# Mutating a nanobody against a bacterial response regulator

The target was a response regulator transcription factor from Alphaproteobacteria, possibly a single domain of the full protein. Its site was a mostly helical surface with adjoining loops.

Target sequence: MSVEQKTRVLVIDDDPLILELVSTLLGTLECTVVGSALNGAEGLVLFTEERPDLVLLDFMMPGLSGLETLKKMLEIEPKATVVMLTAVENSAVSDDCILAGAQDFIRKDLPPNDLARRLSDLVNKIRIA

Starting nanobody (VHH): QVQLQESGGGLVQPGGSLRLSCAASGSISNILSLGWYRQAPGKQREQVATIFLGGYIYYADSVKGRFTISRDNAKNTVYLQMNSLKPEDTAVYYCNALILLPGPRLPDSWGQGTQVTVSS

Folding the sequences together gives this model.
Amino acid sequence: MSVEQKTRVLVIDDDPLILELVSTLLGTLECTVVGSALNGAEGLVLFTEERPDLVLLDFMMPGLSGLETLKKMLEIEPKATVVMLTAVENSAVSDDCILAGAQDFIRKDLPPNDLARRLSDLVNKIRIA
Amino acid sequence: QVQLQESGGGLVQPGGSLRLSCAASGSISNILSLGWYRQAPGKQREQVATIFLGGYIYYADSVKGRFTISRDNAKNTVYLQMNSLKPEDTAVYYCNALILLPGPRLPDSWGQGTQVTVSS
Repeated sequence: MSVEQKTRVLVIDDDPLILELVSTLLGTLECTVVGSALNGAEGLVLFTEERPDLVLLDFMMPGLSGLETLKKMLEIEPKATVVMLTAVENSAVSDDCILAGAQDFIRKDLPPNDLARRLSDLVNKIRIA
Repeated sequence: QVQLQESGGGLVQPGGSLRLSCAASGSISNILSLGWYRQAPGKQREQVATIFLGGYIYYADSVKGRFTISRDNAKNTVYLQMNSLKPEDTAVYYCNALILLPGPRLPDSWGQGTQVTVSS
């Protein structure tokens, strides 16, 4: 007997509208949002408590930055899958994230249907990996 | 499959109003979002206003405060009330549904489009 388990996702972004949109989209994509946080420090607590399959992590946050939060998560769990959320893609941001160990990044300033497609593609890749 | 039928386009003077309708039929239980895109001559198609399952509503910045999207769930119809129309709103407006299929695939369904022309 097998029980199909949904991808368990933690979402960390200081914009509550982004959290609401992304969580809604993930809920329709056979995911369970196991937690959401408005800052990196709360995100780290949820990360250790929930041990998610996937973290969506805002790059630009006040206080503990997204890059610092990423590094701390990978110190706790070197095999963690963390995908960064960014408002604008440039080579300096992407290089820093990849060097620090992020799996990928998603532009959160996309129109919502495009964001939904990007999230769907991401979830599908995780399931078949 | 989901079929989409638009209506309500036309010619209007600047400052005028139009109301678009889009009726959805077929496999409507699979609709994740329902709304409107537009494509002006020589431009890329852009998302204008969309209602997501769960109630989240999106508006492009260029139409905020002038356009209002609403849905009649009993009729499976979405409406776009377009007020204070400007020449730059001239475009073909397409109804769009984002469809959730097994294996988290999100194909579109598109209407045939309705022309909106804003000119003096």

Residues are numbered sequentially along each chain, without an antibody numbering scheme. All structures and binding effects here were computed, and none was measured. Each step mutated the nanobody that was best so far, the incumbent, and was compared with it.

## Step 1: Tyr58Leu + Arg105Ser

Tyr58Leu + Arg105Ser came out far behind in the prediction, with no reliable bound structure. In CDR2, Tyr58 had rested against target Pro112, whereas Arg105 in CDR3 had no persistent partner. Losing a favorable aromatic–proline contact was a plausible cause, though the mutations were not separated.

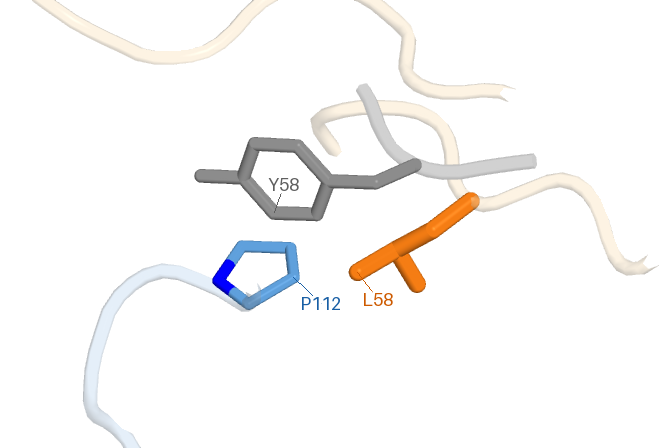
Tyr58Leu near target Pro112, with the old side chain gray, the new one orange and target residues blue. The close-ups each come from a single predicted structure, whose polar contacts are dashed; some don't hold up in repeat predictions, and the text doesn't count them.

## Step 2: Asp108Ala

Asp108Ala was predicted to be very harmful. Asp108 in CDR3 had formed a salt bridge with target Arg117, and without the carboxylate the model found no dependable pose. The charge pair probably anchored the loop.

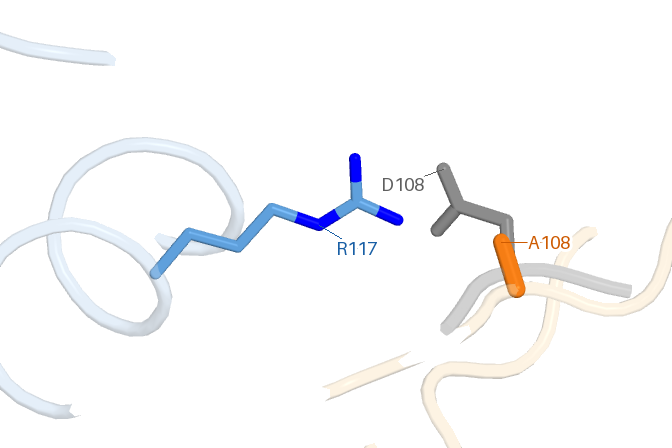
Asp108Ala beside target Arg117.

## Step 3: Gly103Asn

Gly103Asn was predicted to be harmless but brought no gain. Gly103 in CDR3 had grazed target Asn124, and asparagine found no stable partner. Nearby, binder Leu100 moved from target Thr28 to Leu29, Ala116 and Arg117, while other loop contacts with Ser120 and Leu29 lapsed. These changes apparently offset one another, and glycine stayed.

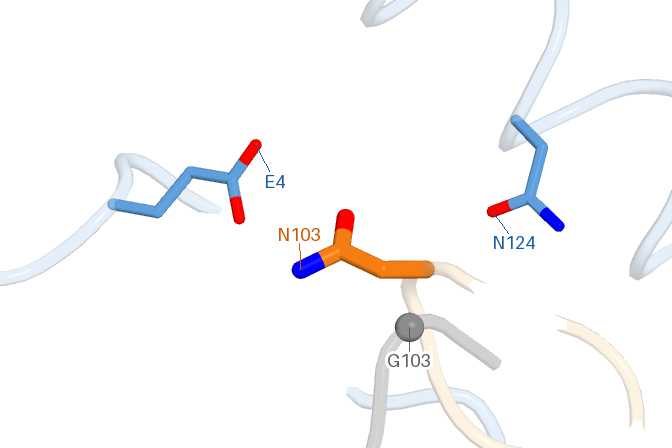
Gly103Asn with target Glu4 and Asn124.

## Step 4: Arg105Leu

Arg105Leu came out level in the prediction and was not kept. Neither side chain engaged the target steadily, although binder Pro104 gained contact with target Asn124. The arginine's dispensability cast more suspicion on Tyr58Leu in step 1.

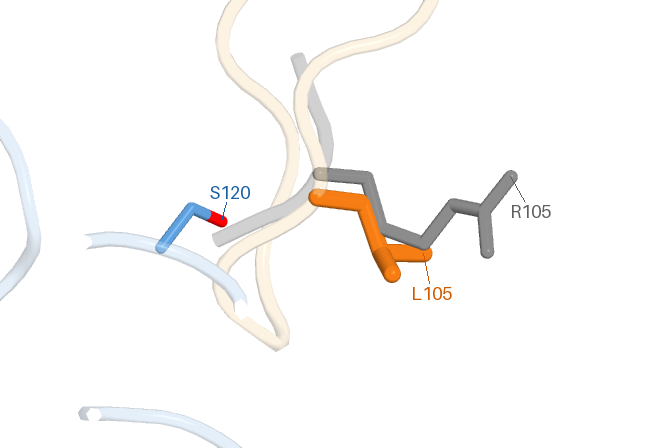
Arg105Leu near target Ser120.

## Step 5: Tyr58His + Leu98Trp

Tyr58His + Leu98Trp fell far behind in the prediction and could not be placed reliably. Tyr58 had covered target Pro112, and Leu98 in CDR3 had lain against target Asn113. Histidine may have been too small and polar for the proline, or tryptophan too bulky beside the asparagine.

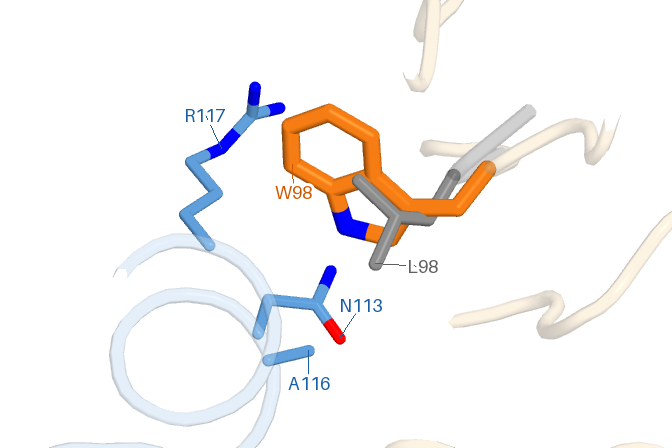
Leu98Trp overlaid on the earlier design's pose, with target Asn113, Ala116 and Arg117.

## Step 6: Thr50Lys

A large predicted loss followed Thr50Lys, and the binding mode became uncertain. Thr50 in CDR2 had only brushed target Asn113, which was hydrogen-bonded by binder Ser33, Tyr37, Gln47 and Asn96. A long, charged side chain probably did not fit beside that network.

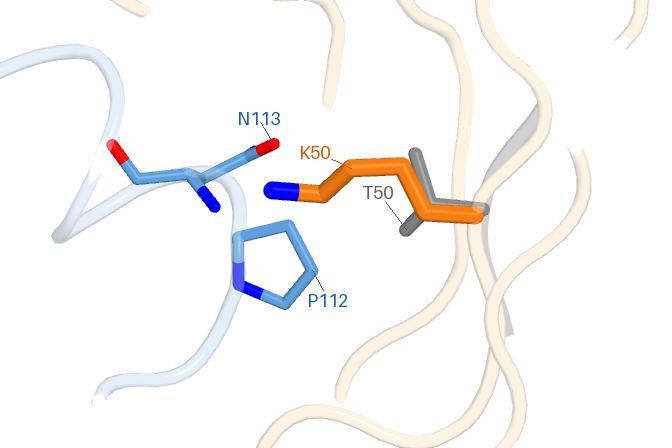
Thr50Lys overlaid on the earlier design's pose, with target Pro112 and Asn113.

## Step 7: Ser33Ile + Asp108Pro

Ser33Ile + Asp108Pro was predicted to be strongly harmful, leaving no trustworthy complex. The pair removed the CDR1 hydroxyl that bonded to target Asn113 and the carboxylate paired with target Arg117. Since losing Asp108 had been enough in step 2, little could be inferred about isoleucine.

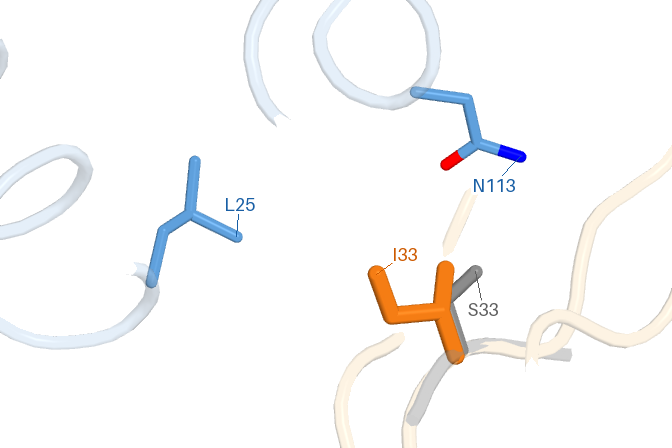
Ser33Ile overlaid on the earlier design's pose, with target Leu25 and Asn113.

## Step 8: Phe52Tyr + Tyr56Met

Phe52Tyr + Tyr56Met came out ahead in the prediction and became the incumbent. In CDR2, Tyr52 kept phenylalanine's packing against target Leu25 and Pro112 and added hydrogen bonds to Asn113, including its backbone. Met56 preserved the contact with target Leu21.

In CDR3, the Gly103 backbone bonded to target Asn124, and Pro104 met Val123 and Asn124. Binder Ser33 lost its bond to Asn113, and Leu100 loosened from Thr28. The added hydroxyl was an attractive explanation for the gain, but neither mutation was tested alone.

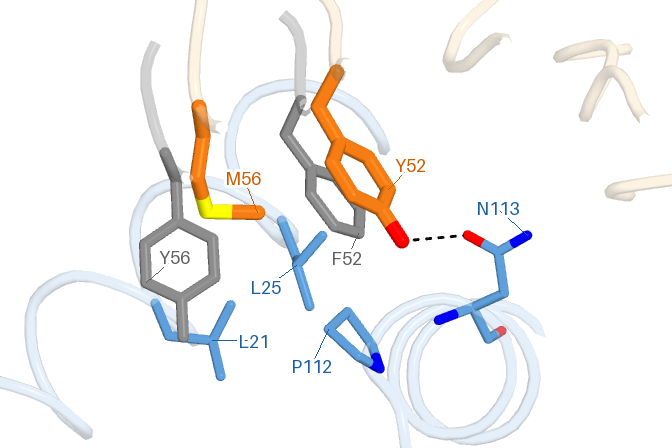
Phe52Tyr + Tyr56Met with target Leu21, Leu25, Pro112 and Asn113.

## Step 9: Met56Phe + Leu100Ala

Met56Phe + Leu100Ala came out behind in the prediction. Phe56 reached target Glu20 as well as Leu21, while Ala100 kept only a faint contact with Thr28, where leucine had also brushed Leu29. Binder Gly103 lost its bond to target Asn124, and Pro104 left Leu29 and Val123. The weaker CDR3 grip may have outweighed the broader contact at position 56.

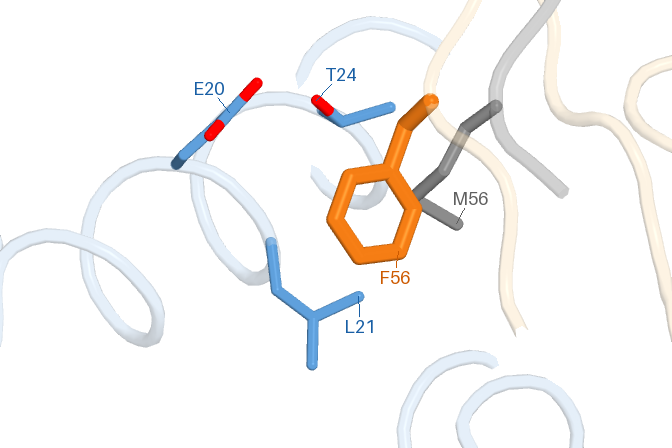
Met56Phe with target Glu20, Leu21 and Thr24.

## Step 10: Leu100Ala + Pro107Ala

Leu100Ala + Pro107Ala was predicted to be helpful, and both mutations were carried forward. Ala100 again only grazed target Thr28, and position 107 had no lasting contact before or after. Binder Gly103 and Pro104 now engaged target Glu30, and Ser33 regained its bond to Asn113 as Gln47 lost one.

The benefit was probably indirect, perhaps through CDR3 settling differently. Leu100Ala had also appeared in step 9, so either Phe56 had hurt there or Ala107 compensated here.

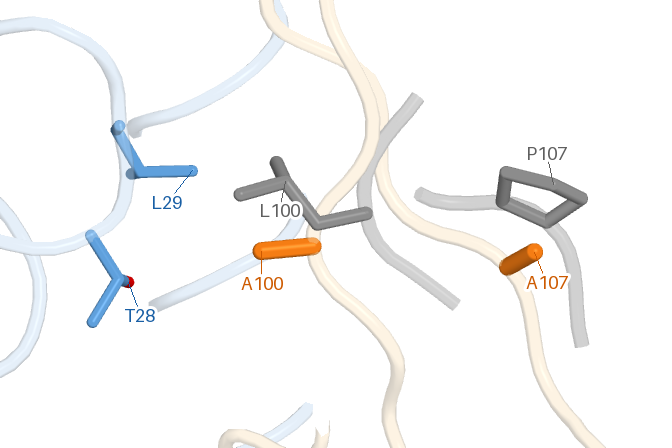
Leu100Ala + Pro107Ala with target Thr28 and Leu29.

## Step 11: Tyr52Glu + Tyr58Asn

The prediction put Tyr52Glu + Tyr58Asn far behind, without a credible pose. Both tyrosines had packed against target Pro112, and Tyr52 had also contacted Leu25 and bonded to Asn113. Smaller polar side chains presumably could not cover this hydrophobic patch.

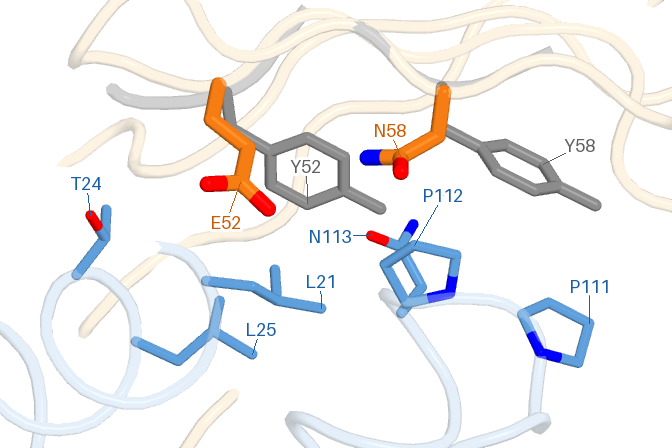
Tyr52Glu + Tyr58Asn overlaid on the earlier design's pose, with target Leu21, Thr24, Leu25, Pro111, Pro112 and Asn113.

## Step 12: Leu32Arg + Ser33Gln

Leu32Arg + Ser33Gln was predicted to do considerable harm, and no well-defined complex emerged. In CDR1, Leu32 had lain against target Leu25 and Thr28, and Ser33 had bonded to Asn113. Both replacements were longer and may have crowded the site, with arginine also bringing charge toward a hydrophobic surface.

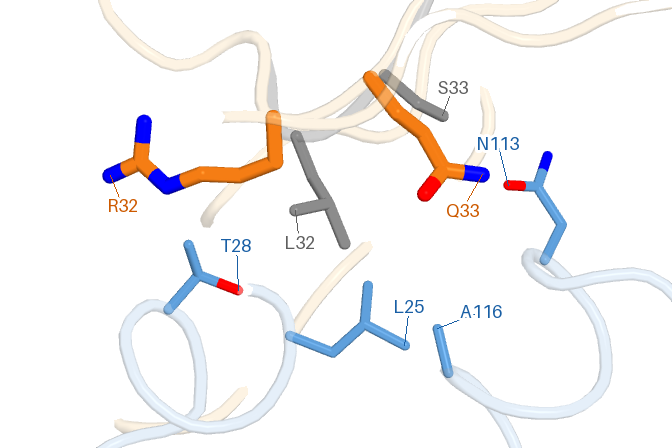
Leu32Arg + Ser33Gln overlaid on the earlier design's pose, with target Leu25, Thr28, Asn113 and Ala116.

## Step 13: Tyr58Ala + Leu98Lys

Tyr58Ala + Leu98Lys came out far behind in the prediction, its placement unresolved. It removed the ring against target Pro112 and replaced the leucine against Asn113 with a cation, potentially near Arg117. Either change could have explained the loss.

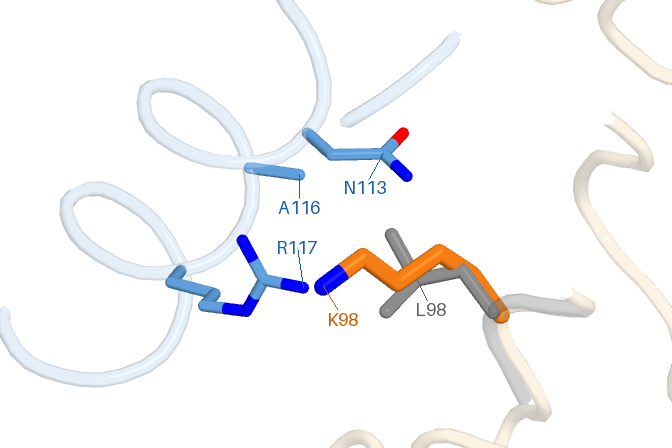
Leu98Lys overlaid on the earlier design's pose, with target Asn113, Ala116 and Arg117.

## Step 14: Thr50Val + Tyr52Arg

Thr50Val + Tyr52Arg was predicted to be very harmful, although a pose survived. Val50 lightly touched target Asn113, where threonine had by then no steady contact. Arg52 still met target Leu25 and bonded to Asn113, but lost Pro112 and the bond to the Asn113 backbone.

Framework residues Tyr37 and Gln47 also lost hydrogen bonds to Asn113. New packing of binder Met56 against Pro112 apparently could not make up for the disrupted network.

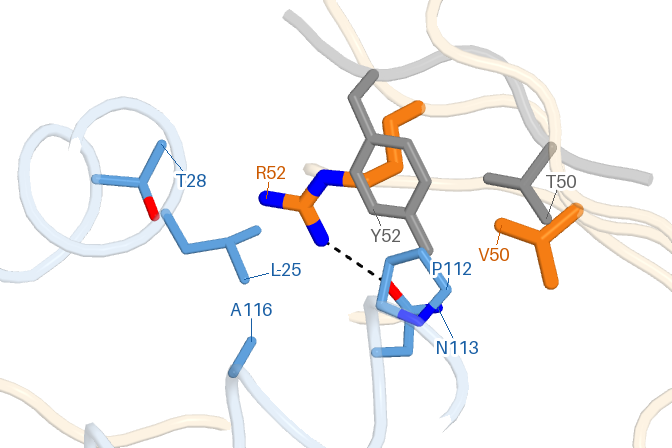
Thr50Val + Tyr52Arg with target Leu25, Thr28, Pro112, Asn113 and Ala116.

## Step 15: Leu32Thr

Leu32Thr came out ahead in the prediction and became the incumbent. Threonine kept the contact with target Thr28 but gave up Leu25. Binder Met56 gained target Thr24, while Ser33 lost its bond to Asn113 and Gln47 left Pro111. The smaller side chain may have eased the fit, but the contacts did not clearly explain the gain.

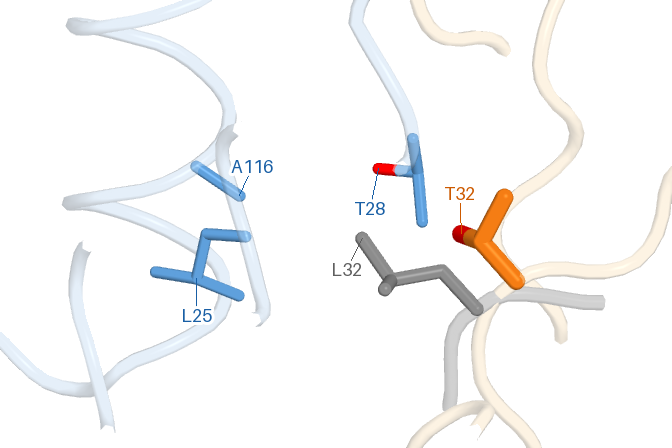
Leu32Thr with target Leu25, Thr28 and Ala116.

## Step 16: Ser33Gly + Asn96Tyr

Ser33Gly + Asn96Tyr was predicted to be neutral and was not adopted. Glycine gave up serine's marginal contact with target Asn113, and position 96 in CDR3 switched its hydrogen bond from Asn113 to Arg117. Binder Tyr52 lost its bond to the Asn113 backbone, Leu98 its packing there, and Pro104 its bond to Ser120. The new Arg117 bond may have balanced these losses.

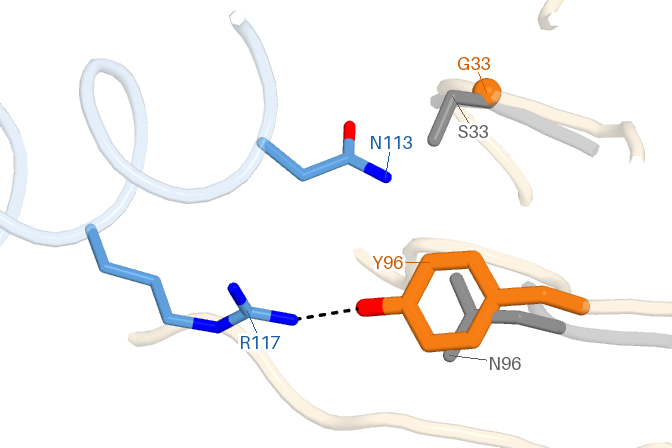
Ser33Gly + Asn96Tyr with target Asn113 and Arg117.

## The resulting design

The best design was the incumbent from step 15, carrying Leu32Thr + Phe52Tyr + Tyr56Met + Leu100Ala + Pro107Ala. It came out far ahead of the start in the prediction, with a confidently modelled interface.

Final nanobody: QVQLQESGGGLVQPGGSLRLSCAASGSISNITSLGWYRQAPGKQREQVATIYLGGMIYYADSVKGRFTISRDNAKNTVYLQMNSLKPEDTAVYYCNALIALPGPRLADSWGQGTQVTVSS

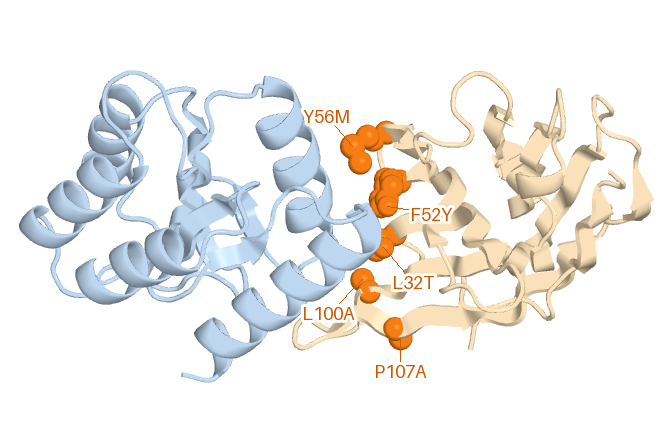
The final complex, with the target pale blue, the binder pale orange and side chains differing from the start as orange spheres.

## What the target wants from a binder

The predictions favored surrounding target Asn113 with neutral hydrogen-bonding side chains, here binder Tyr37, Gln47, Tyr52 and Asn96, with Leu98 packed alongside. They also favored an acidic residue at binder position 108, opposite target Arg117.

The patch at target Leu25 and Pro112 suited tyrosine at binder position 52, with Tyr58 also covering the proline. Every variant lacking Tyr58 fared much worse, though each carried a second mutation. Nearby, the preferred design set flexible Met56 against target Leu21 and Thr24, and compact Thr32, together with Leu53, against Thr28.

In CDR3, Pro104 and Leu106 supplied packing across target Leu29 and the helix from Ala116 to Asn124. The backbone of Gly103 and Pro104 bonded to target Glu30, Ser120, Asn124 and Arg127. Alanines at 100 and 107 were favored as a pair, and position 105 tolerated leucine.

The predictions argued most directly against removing Asp108 or placing lysine at 50. Paired mutations also cautioned against charge at 32, 52 or 98 and added bulk at 33 or 98.